Mutating an antibody Fv against uracil-DNA glycosylase

The target is uracil-DNA glycosylase, or possibly one domain of it, with this sequence: MECENLKKCPFYNDKMDIESGLGQLYKRRYCEGDKTQCARYKVFQTLGREFVPVDLYPNMHERAKKIIEQNK

Its site runs from a loop into the helix that follows, and takes in a second loop and helix near the C-terminus. The binder is an antibody Fv that starts as: VH: QVQLVQSGAEVKKPGASVKVSCKAFGYTFTDYDLHWVRQAPGQGLEWVGWINPYDGETKYAQKFQGRVTMTRDTSISTAYMELSRLRSDDTAVYYCAREQHEDDTAWMDVWGQGTMVTVSS VL: DIQMTQSPSSVSASVGDRVTIACRASQDIDKVLNWYQQRPGKAPQLLIYAASTLQSGVPSRFSGSGSGTDFTLTINSLQPEDFATYYCQQMLGIPPTFGGGTKLEIK

Modelled complex:
Amino acid sequence: MECENLKKCPFYNDKMDIESGLGQLYKRRYCEGDKTQCARYKVFQTLGREFVPVDLYPNMHERAKKIIEQNK
Amino acid sequence: QVQLVQSGAEVKKPGASVKVSCKAFGYTFTDYDLHWVRQAPGQGLEWVGWINPYDGETKYAQKFQGRVTMTRDTSISTAYMELSRLRSDDTAVYYCAREQHEDDTAWMDVWGQGTMVTVSS
Amino acid sequence: DIQMTQSPSSVSASVGDRVTIACRASQDIDKVLNWYQQRPGKAPQLLIYAASTLQSGVPSRFSGSGSGTDFTLTINSLQPEDFATYYCQQMLGIPPTFGGGTKLEIK
């Protein structure tokens, strides 16, 4: 399930510093694989763009849960 | 067994260049990224840069930009780090280290034995 | 760059003691935090990866914990071979960065 937000996503477009091996892995797993598991996508879908922190990486599942819980 | 074997110690004068090699054994060289990390005497660990041996892509720490070049020769499973315009504060042990990653994490699982580079007048 | 603050810088302890070493990241690194052991004159060796997973062959007296910004390495029942320098390292961001190290010395 490829993410529909890739064109403007700062993670996918290399605007967030990440170790190169992990960057490729997260793109395959989350951006081009299963968007529903991406921490950024979860926050975006639940709360909207303005709630997605600039430093929220796709793998930060617990941080995404906390953001959603704190802003319901 | 997975192993990284580095070239021997070097003594250089300021202004010279040094090229350190790191030969991989026991795994497919192009499947794993390599890092270079240095350690000055009595000091901590400092990242120098990274190379993807598959395509030769590199990234360098900002302080080494313009002075370091990382290359590889896939036919002999060997990575190289060349540091130019050496200064006395480049005196350090230089390590190569293999990157491993799984389950959204990454680490340096195998390290070379280190190469002492001494820069003195 | 993500800064890693490691404390204490040194510890004096006896065989059989329990030691804890702290590592703090300047930003959220999730669990992408590794610990290395370095004996004098030797290369670093991986001890723990992903904050809490022991590398193969590492004794169970070593443990790691934490997530986000605060991490701990614990050594239960110190042995003579554990007197070394320990480094934490984040590897989520580029550059990968190390803590300043903790030298563990025999008392």
């Amino acid at each position: 399930m490829e993410c529909e937000n890739l064109k403007k996503c700062p993670f996918y477009n290399d605007k967030m510093d990440i170790e190169s091996g992990l960057g490729q892995l997260y793109k395959r797993r989350y951006c081009e694989g299963d968007k529903t598991q991406c921490a950024r996508y979860k926050v975006f879908q639940t709360l909207g763009r303005e709630f997605v922190p600039v430093d929220l990486y796709p793998n930060m599942h617990e941080r995404a849960k906390k953001i959603i819980e704190q802003n319901k | 067994q997975v192993q990284l074997v580095q070239s021997g110690a070097e003594v250089k004068k300021p202004g010279a260049s040094v090229k350190v090699s790191c030969k991989a054994f026991g795994y497919t060289f192009t499947d794993y990224d390599l890092h270079w990390v240095r350690q000055a005497p009595g000091q901590g660990l400092e990242w120098v840069g990274w190379i993807n041996p598959y395509d030769g892509e590199t990234k360098y720490a900002q302080k080494f930009q313009g002075r370091v070049t990382m290359t590889r020769d896939t036919s002999i499973s060997t990575a190289y780090m060349e540091l130019s315009r050496l200064r006395s504060d480049d005196t350090a042990v230089y390590y190569c280290a293999r990157e491993q990653h799984e389950d959204d994490t990454a680490w340096m699982d195998v390290w070379g034995q280190g190469t002492m580079v001494t820069v003195s007048s | 760059d993500i800064q890693m603050t490691q404390s204490p810088s040194s510890v004096s302890a006896s065989v059989g003691d329990r030691v804890t070493i702290a590592c703090r990241a300047s930003q959220d690194i999730d669990k992408v935090l590794n610990w290395y052991q370095q004996r004098p004159g030797k290369a670093p060796q991986l001890l723990i990866y992903a904050a809490s997973t022991l590398q193969s062959g590492v004794p169970s007296r070593f443990s790691g914990s934490g997530s986000g910004t605060d991490f701990t390495l614990t050594i239960n029942s110190l042995q003579p071979e554990d007197f070394a320098t320990y480094y934490c390292q984040q590897m989520l961001g580029i550059p990968p960065t190390f803590g300043g190290g903790t030298k563990l010395e025999i008392k």

Numbering is sequential along each chain. Binder residues carry H: for heavy or L: for light, and target residues have no prefix. All structures, and all verdicts on whether a mutation helps, hurts or leaves binding alone, come from computation rather than measurement.

At the start, H:Asp104 forms a salt bridge with Arg29, hydrogen bonds to Tyr30 and, through its backbone, to Tyr26, and packs against both rings and Asn59. The light chain reaches Ile18, Glu19, Tyr57, Asn59, Met60 and Arg63. H:Asp33 and H:Glu99 lie near the similarly charged Glu19.

Design 1, H:E99T/H:D104I/L:D30E, is predicted to weaken binding greatly. It removes the acid near Glu19 and the carboxylate paired with Arg29, and lengthens the side chain bonded to Asn59. No reliable pose emerges, so the cause cannot be traced.

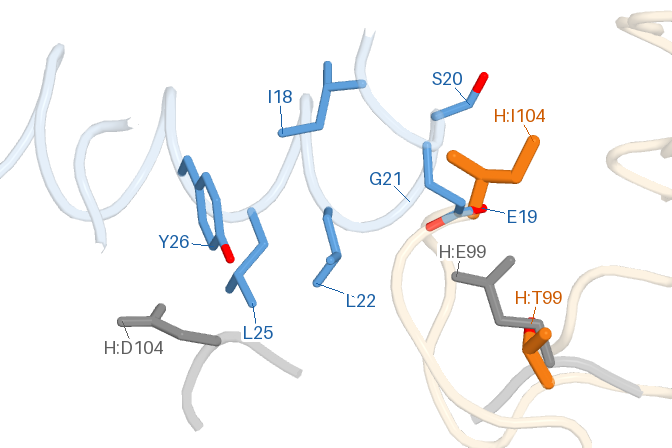
H:D104I and H:E99T are overlaid on the earlier pose near Glu19, Leu22 and Tyr26, with old side chains gray, new ones orange and target residues blue. The close-ups each come from a single predicted structure, whose polar contacts are dashed; some don't hold up in repeat predictions, and the text doesn't count them.

Design 2, H:W50Y/H:D103Y/H:D104G, also comes out far weaker in the prediction. It shrinks the ring against Ser20 and strips two CDR-H3 acids from beside Arg29. The complex cannot be placed with confidence, but losing H:Asp104 is a suspect shared with design 1.

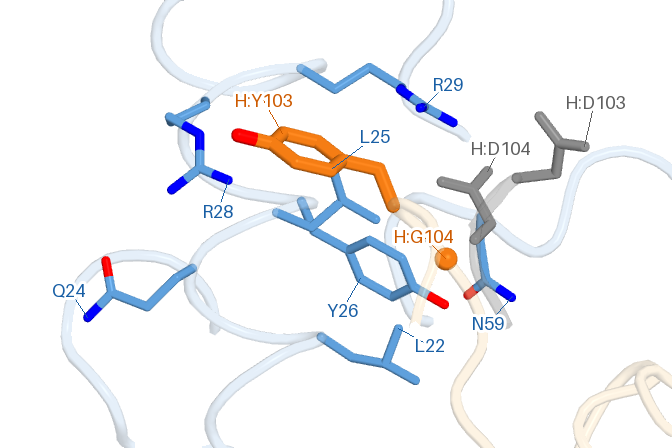
H:D104G and H:D103Y are superimposed on the earlier pose beside Tyr26, Arg29 and Asn59.

Design 3, H:H101L, is predicted to strengthen binding and becomes the current lead. The CDR-H3 histidine only grazes Leu22 and Leu25, whereas leucine packs against both and Gly21. An aliphatic side chain probably suits this nonpolar helix face better than a polar ring.

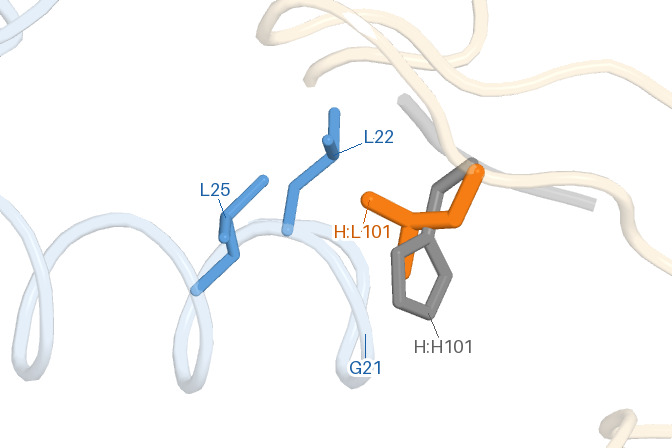
H:H101L is shown with Gly21, Leu22 and Leu25.

With L:D30N/L:V32Y, design 4 has much weaker predicted binding than the current lead. In CDR-L1, L:Asp30 rests against Met60, while L:Val32 brushes Leu22, Tyr26 and Asn59. The lost charge or the bulky tyrosine could be responsible, but there is no dependable pose to consult.

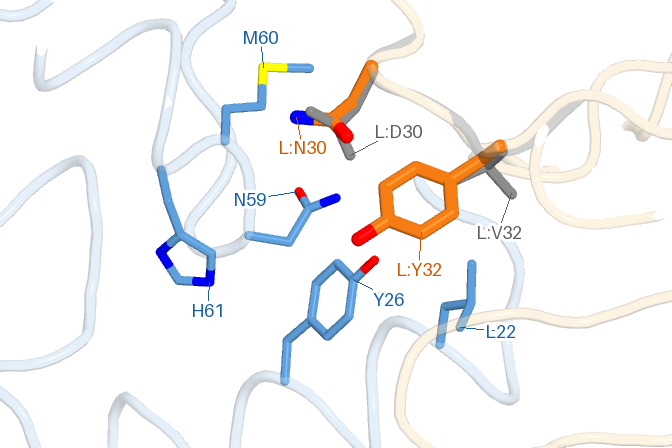
L:V32Y and L:D30N are laid over the earlier pose near Leu22, Tyr26, Asn59 and Met60.

Design 5, H:E57Q/H:K59Y, is predicted to weaken binding. CDR-H2 gives up the lysine's hydrogen bond to Ser20 and the glutamate's faint contact with Gln24, and neither replacement engages the target steadily. Light-chain contacts with Arg63, Met60 and Tyr57 also go, suggesting a wider shift.

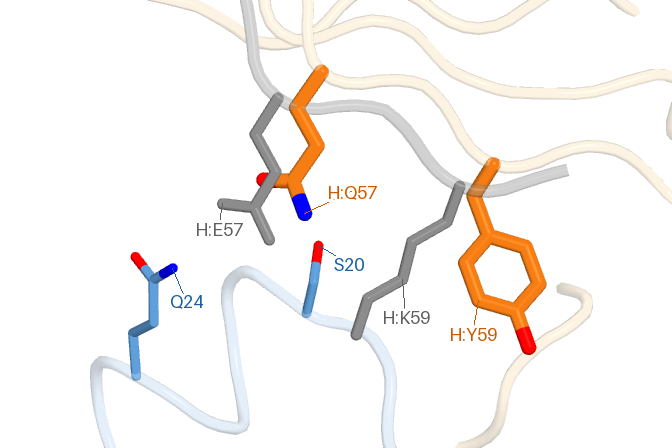
H:K59Y and H:E57Q appear with Ser20 and Gln24.

In design 6, L:I29V/L:D30L, predicted binding falls sharply. Both original residues meet Met60, the isoleucine only marginally. The variant has no trustworthy pose, so contacts cannot explain the drop.

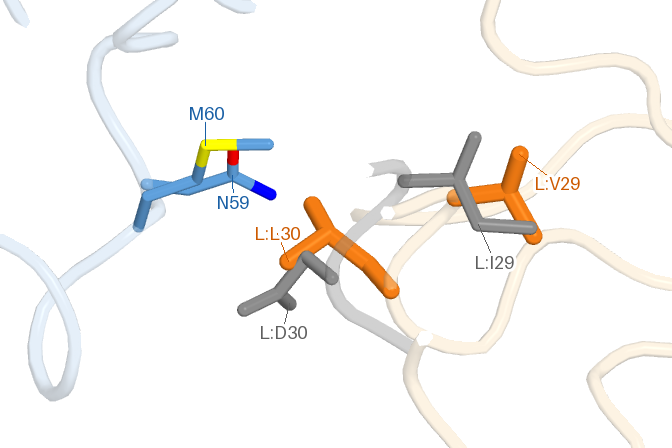
L:D30L and L:I29V are drawn with Asn59 and Met60.

Design 7, L:G93M/L:I94S/L:P96V, is predicted to strengthen binding, and all three CDR-L3 mutations join the current lead. Methionine packs against Tyr57, where glycine only skimmed Asp17 to Glu19. Serine gives up isoleucine's packing against Asp17 and Ile18, and valine just reaches Glu19. Elsewhere, H:Glu57 gains a hydrogen bond to Gln24 and H:Asp33 no longer sits close to Glu19, though the Ser20 hydrogen bond and Arg63 salt bridge disappear. Methionine against an aromatic ring is a plausible gain, but no mutation is isolated.

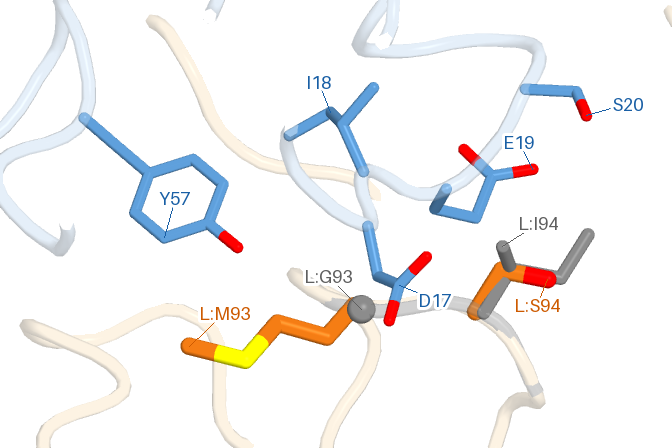
L:I94S and L:G93M are shown with Asp17, Ile18, Glu19 and Tyr57.

Design 8, H:D104I/L:S94T, is expected to weaken binding severely. Isoleucine keeps the backbone bond to Tyr26 but loses the Arg29 salt bridge and the contacts with Tyr30. H:Asp103 pairs with Arg29 instead and threonine packs against Glu19, apparently without making up the loss.

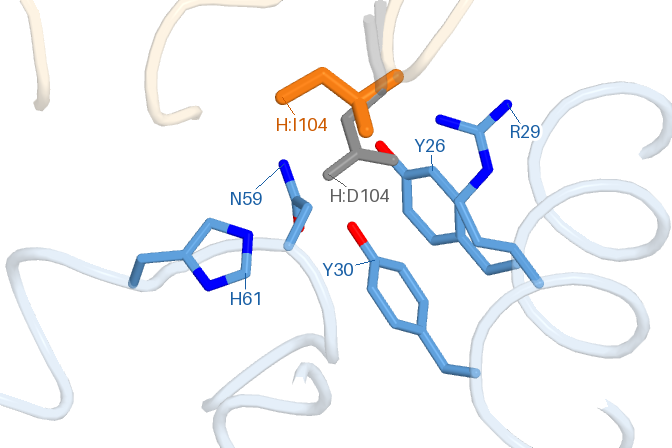
H:D104I is seen among Tyr26, Arg29, Tyr30 and Asn59.

Design 9, H:E99D/L:D28E, lowers predicted binding. The shorter heavy-chain acid remains near Glu19, while the longer light-chain acid keeps Met60 and reaches Arg63 without a salt bridge. L:Leu92 loses its packing against Ile18, but the contacts offer no clear explanation.

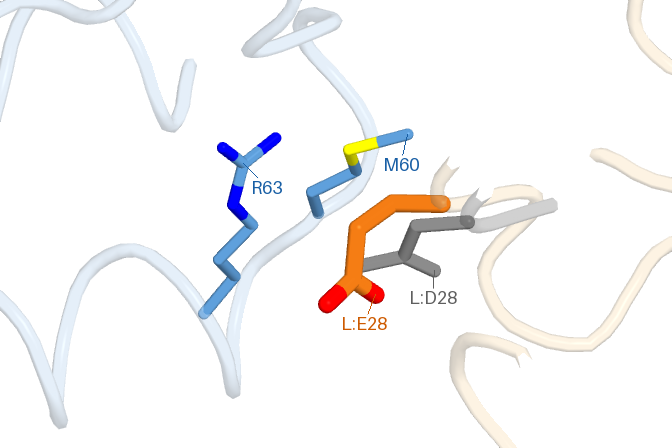
L:D28E is drawn beside Met60 and Arg63.

For design 10, L:M91L/L:M93S, the prediction is weaker binding. Leucine preserves the packing against Glu19, while serine trades Tyr57 for a hydrogen bond to the Asp17 backbone. This may be a poor exchange, even though L:Leu92 picks up Tyr57 and L:Asp30 bonds to Asn59.

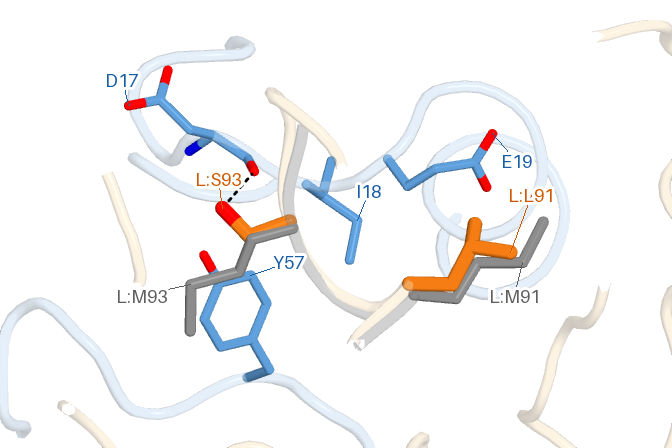
L:M93S and L:M91L appear with Asp17, Glu19 and Tyr57.

Design 11, L:V96L, leaves predicted binding about the same, and the current lead keeps valine. The larger leucine makes fuller contact with Glu19, but L:Met91 loses that residue and L:Leu92 loses Ile18, so the changes may cancel.

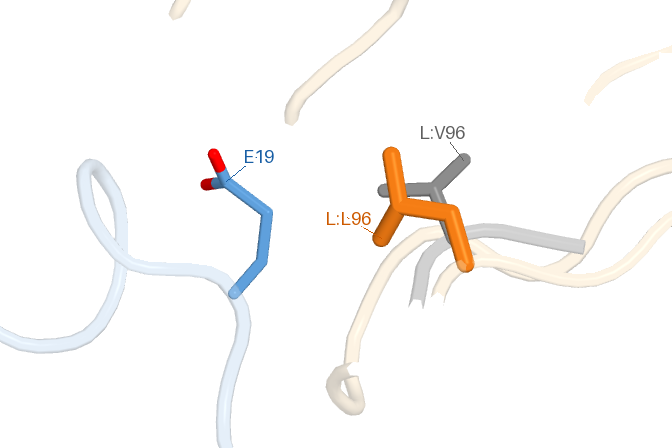
L:V96L is shown next to Glu19.

Design 12, H:L101F/L:S94D, is predicted to weaken binding greatly. Phenylalanine retains Gly21 but loses Leu22, and aspartate puts another negative charge beside Glu19, which serine only brushed. Poorer fit and repulsion could both contribute.

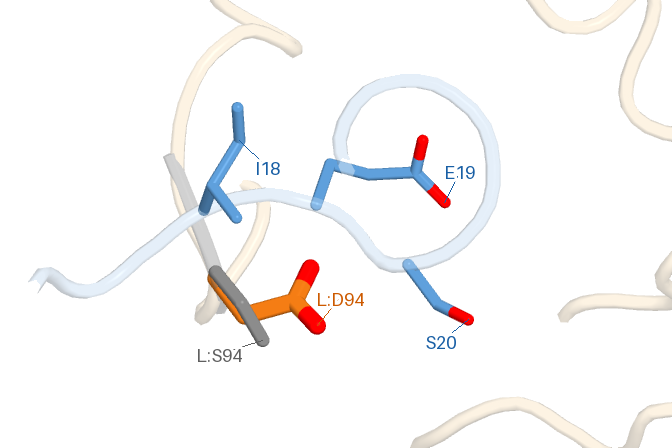
L:S94D is seen with Ile18, Glu19 and Ser20.

Design 13, H:L101I/H:D104N, brings another large predicted loss. Isoleucine also lets go of Leu22. Asparagine keeps the hydrogen bonds to Tyr26 and Tyr30, but offers Arg29 only a neutral hydrogen bond in place of the salt bridge. Both swaps are conservative, suggesting that exact branching, charge or both matter here.

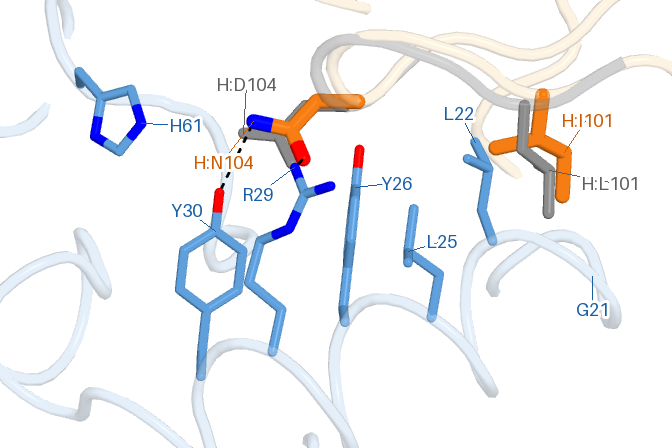
H:D104N and H:L101I are drawn with Gly21, Leu22, Tyr26, Arg29 and Tyr30.

Design 14, L:M91L/L:M93S/L:S94T, is computed to weaken binding. Leucine still packs against Glu19, serine leaves Tyr57 for Asp17, and threonine touches the loop as lightly as its predecessor. The Ser20 hydrogen bond and Arg63 salt bridge return, but H:Asp33 is again near Glu19. As in design 10, losing one or both methionines is the likely cost.

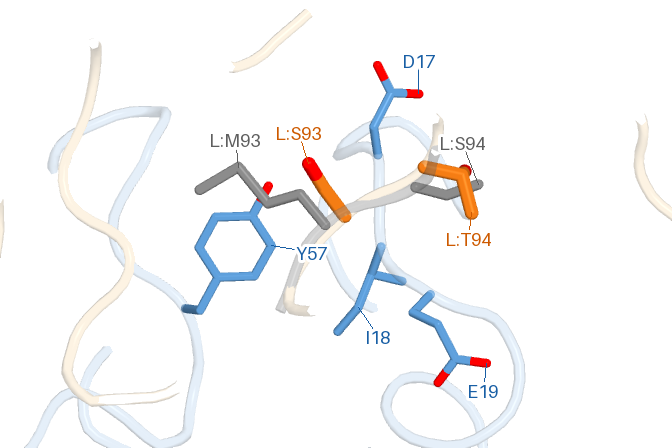
L:M93S and L:S94T are shown with Asp17, Ile18, Glu19 and Tyr57.

Design 15, H:W107A/L:I29V, is predicted to strengthen binding and becomes the current lead. Neither position contacts the target steadily before or after, so the effect is probably indirect, perhaps through how the loops settle. L:Asp30 gains a hydrogen bond to Asn59 and L:Val32 packs against Leu22, while H:Leu101 loses Gly21 and H:Asp104 loses Asn59. That L:I29V is tolerated here points toward L:D30L as the problem in design 6, although the backgrounds differ.

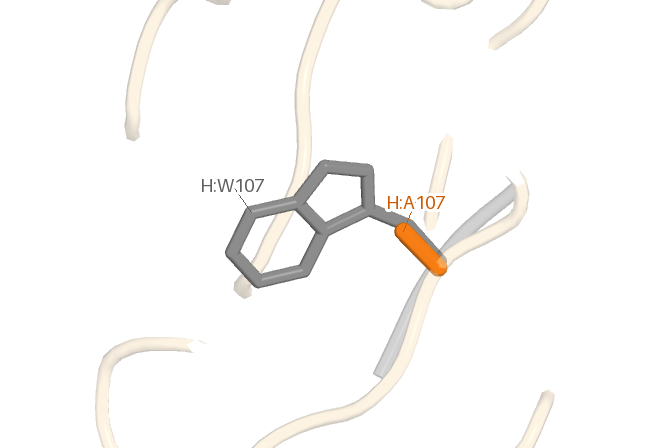
H:W107A is shown with no target residue near enough to draw.

With H:E99H, design 16 has far weaker predicted binding. Histidine replaces the like-charge pairing with a hydrogen bond to Glu19 and packs against Glu19 and Gly21, which looks favorable locally. However, H:Asn52 loses its hydrogen bond to Gln24 and H:Leu101 loses Leu25. These losses may contribute, but do not clearly account for so large a drop.

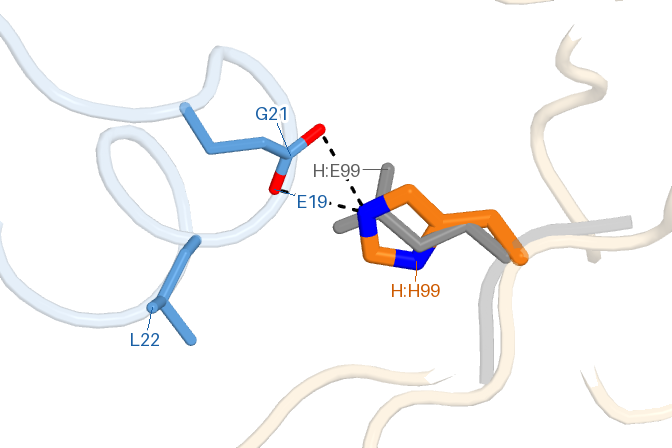
H:E99H appears with Glu19, Gly21 and Leu22.

The best overall is design 15, predicted to bind far more strongly than the start, with moderate confidence in its modelled interface. It carries H:H101L/H:W107A/L:I29V/L:G93M/L:I94S/L:P96V and reads: VH: QVQLVQSGAEVKKPGASVKVSCKAFGYTFTDYDLHWVRQAPGQGLEWVGWINPYDGETKYAQKFQGRVTMTRDTSISTAYMELSRLRSDDTAVYYCAREQLEDDTAAMDVWGQGTMVTVSS VL: DIQMTQSPSSVSASVGDRVTIACRASQDVDKVLNWYQQRPGKAPQLLIYAASTLQSGVPSRFSGSGSGTDFTLTINSLQPEDFATYYCQQMLMSPVTFGGGTKLEIK

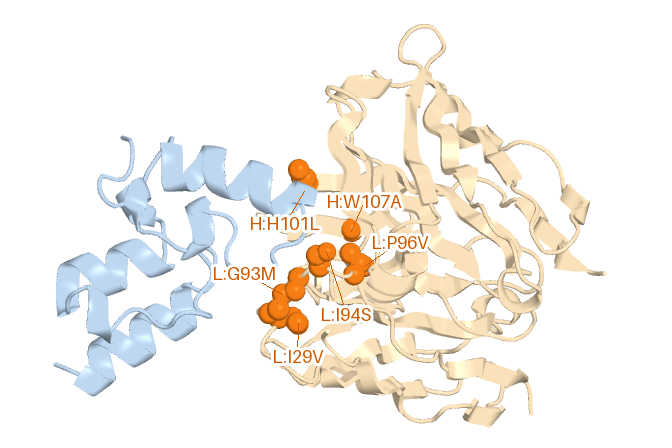
The final complex has the target in pale blue and the binder in pale orange, with side chains that differ from the start as orange spheres.

The predictions favor a binder that holds the target helix with aspartate at H:104, facing Tyr26, Arg29 and Tyr30, and leucine at H:101, against Leu22 and Leu25. The small nonpolar H:Ala106 and L:Val32 also cover Leu22, while H:Trp50 and the polar H:Asn52 and H:Glu57 meet Gln24. In the light chain, they favor L:Asp30 beside Asn59 and Met60, methionines at L:91 and L:93 against Glu19 and Tyr57, and backbone hydrogen bonds from L:Leu92 to Glu19 and L:Ser94 to Asp17. Away from direct contact, the smaller H:Ala107 and L:Val29 are favored as a pair.

They disfavor replacing H:Asp104 or L:Asp30, putting an aromatic or β-branched residue at H:101, and adding an acid at L:94, though most of that evidence comes from combined mutations. H:Glu99 is best kept despite its closeness to Glu19, since every design that changes it is predicted to bind more weakly.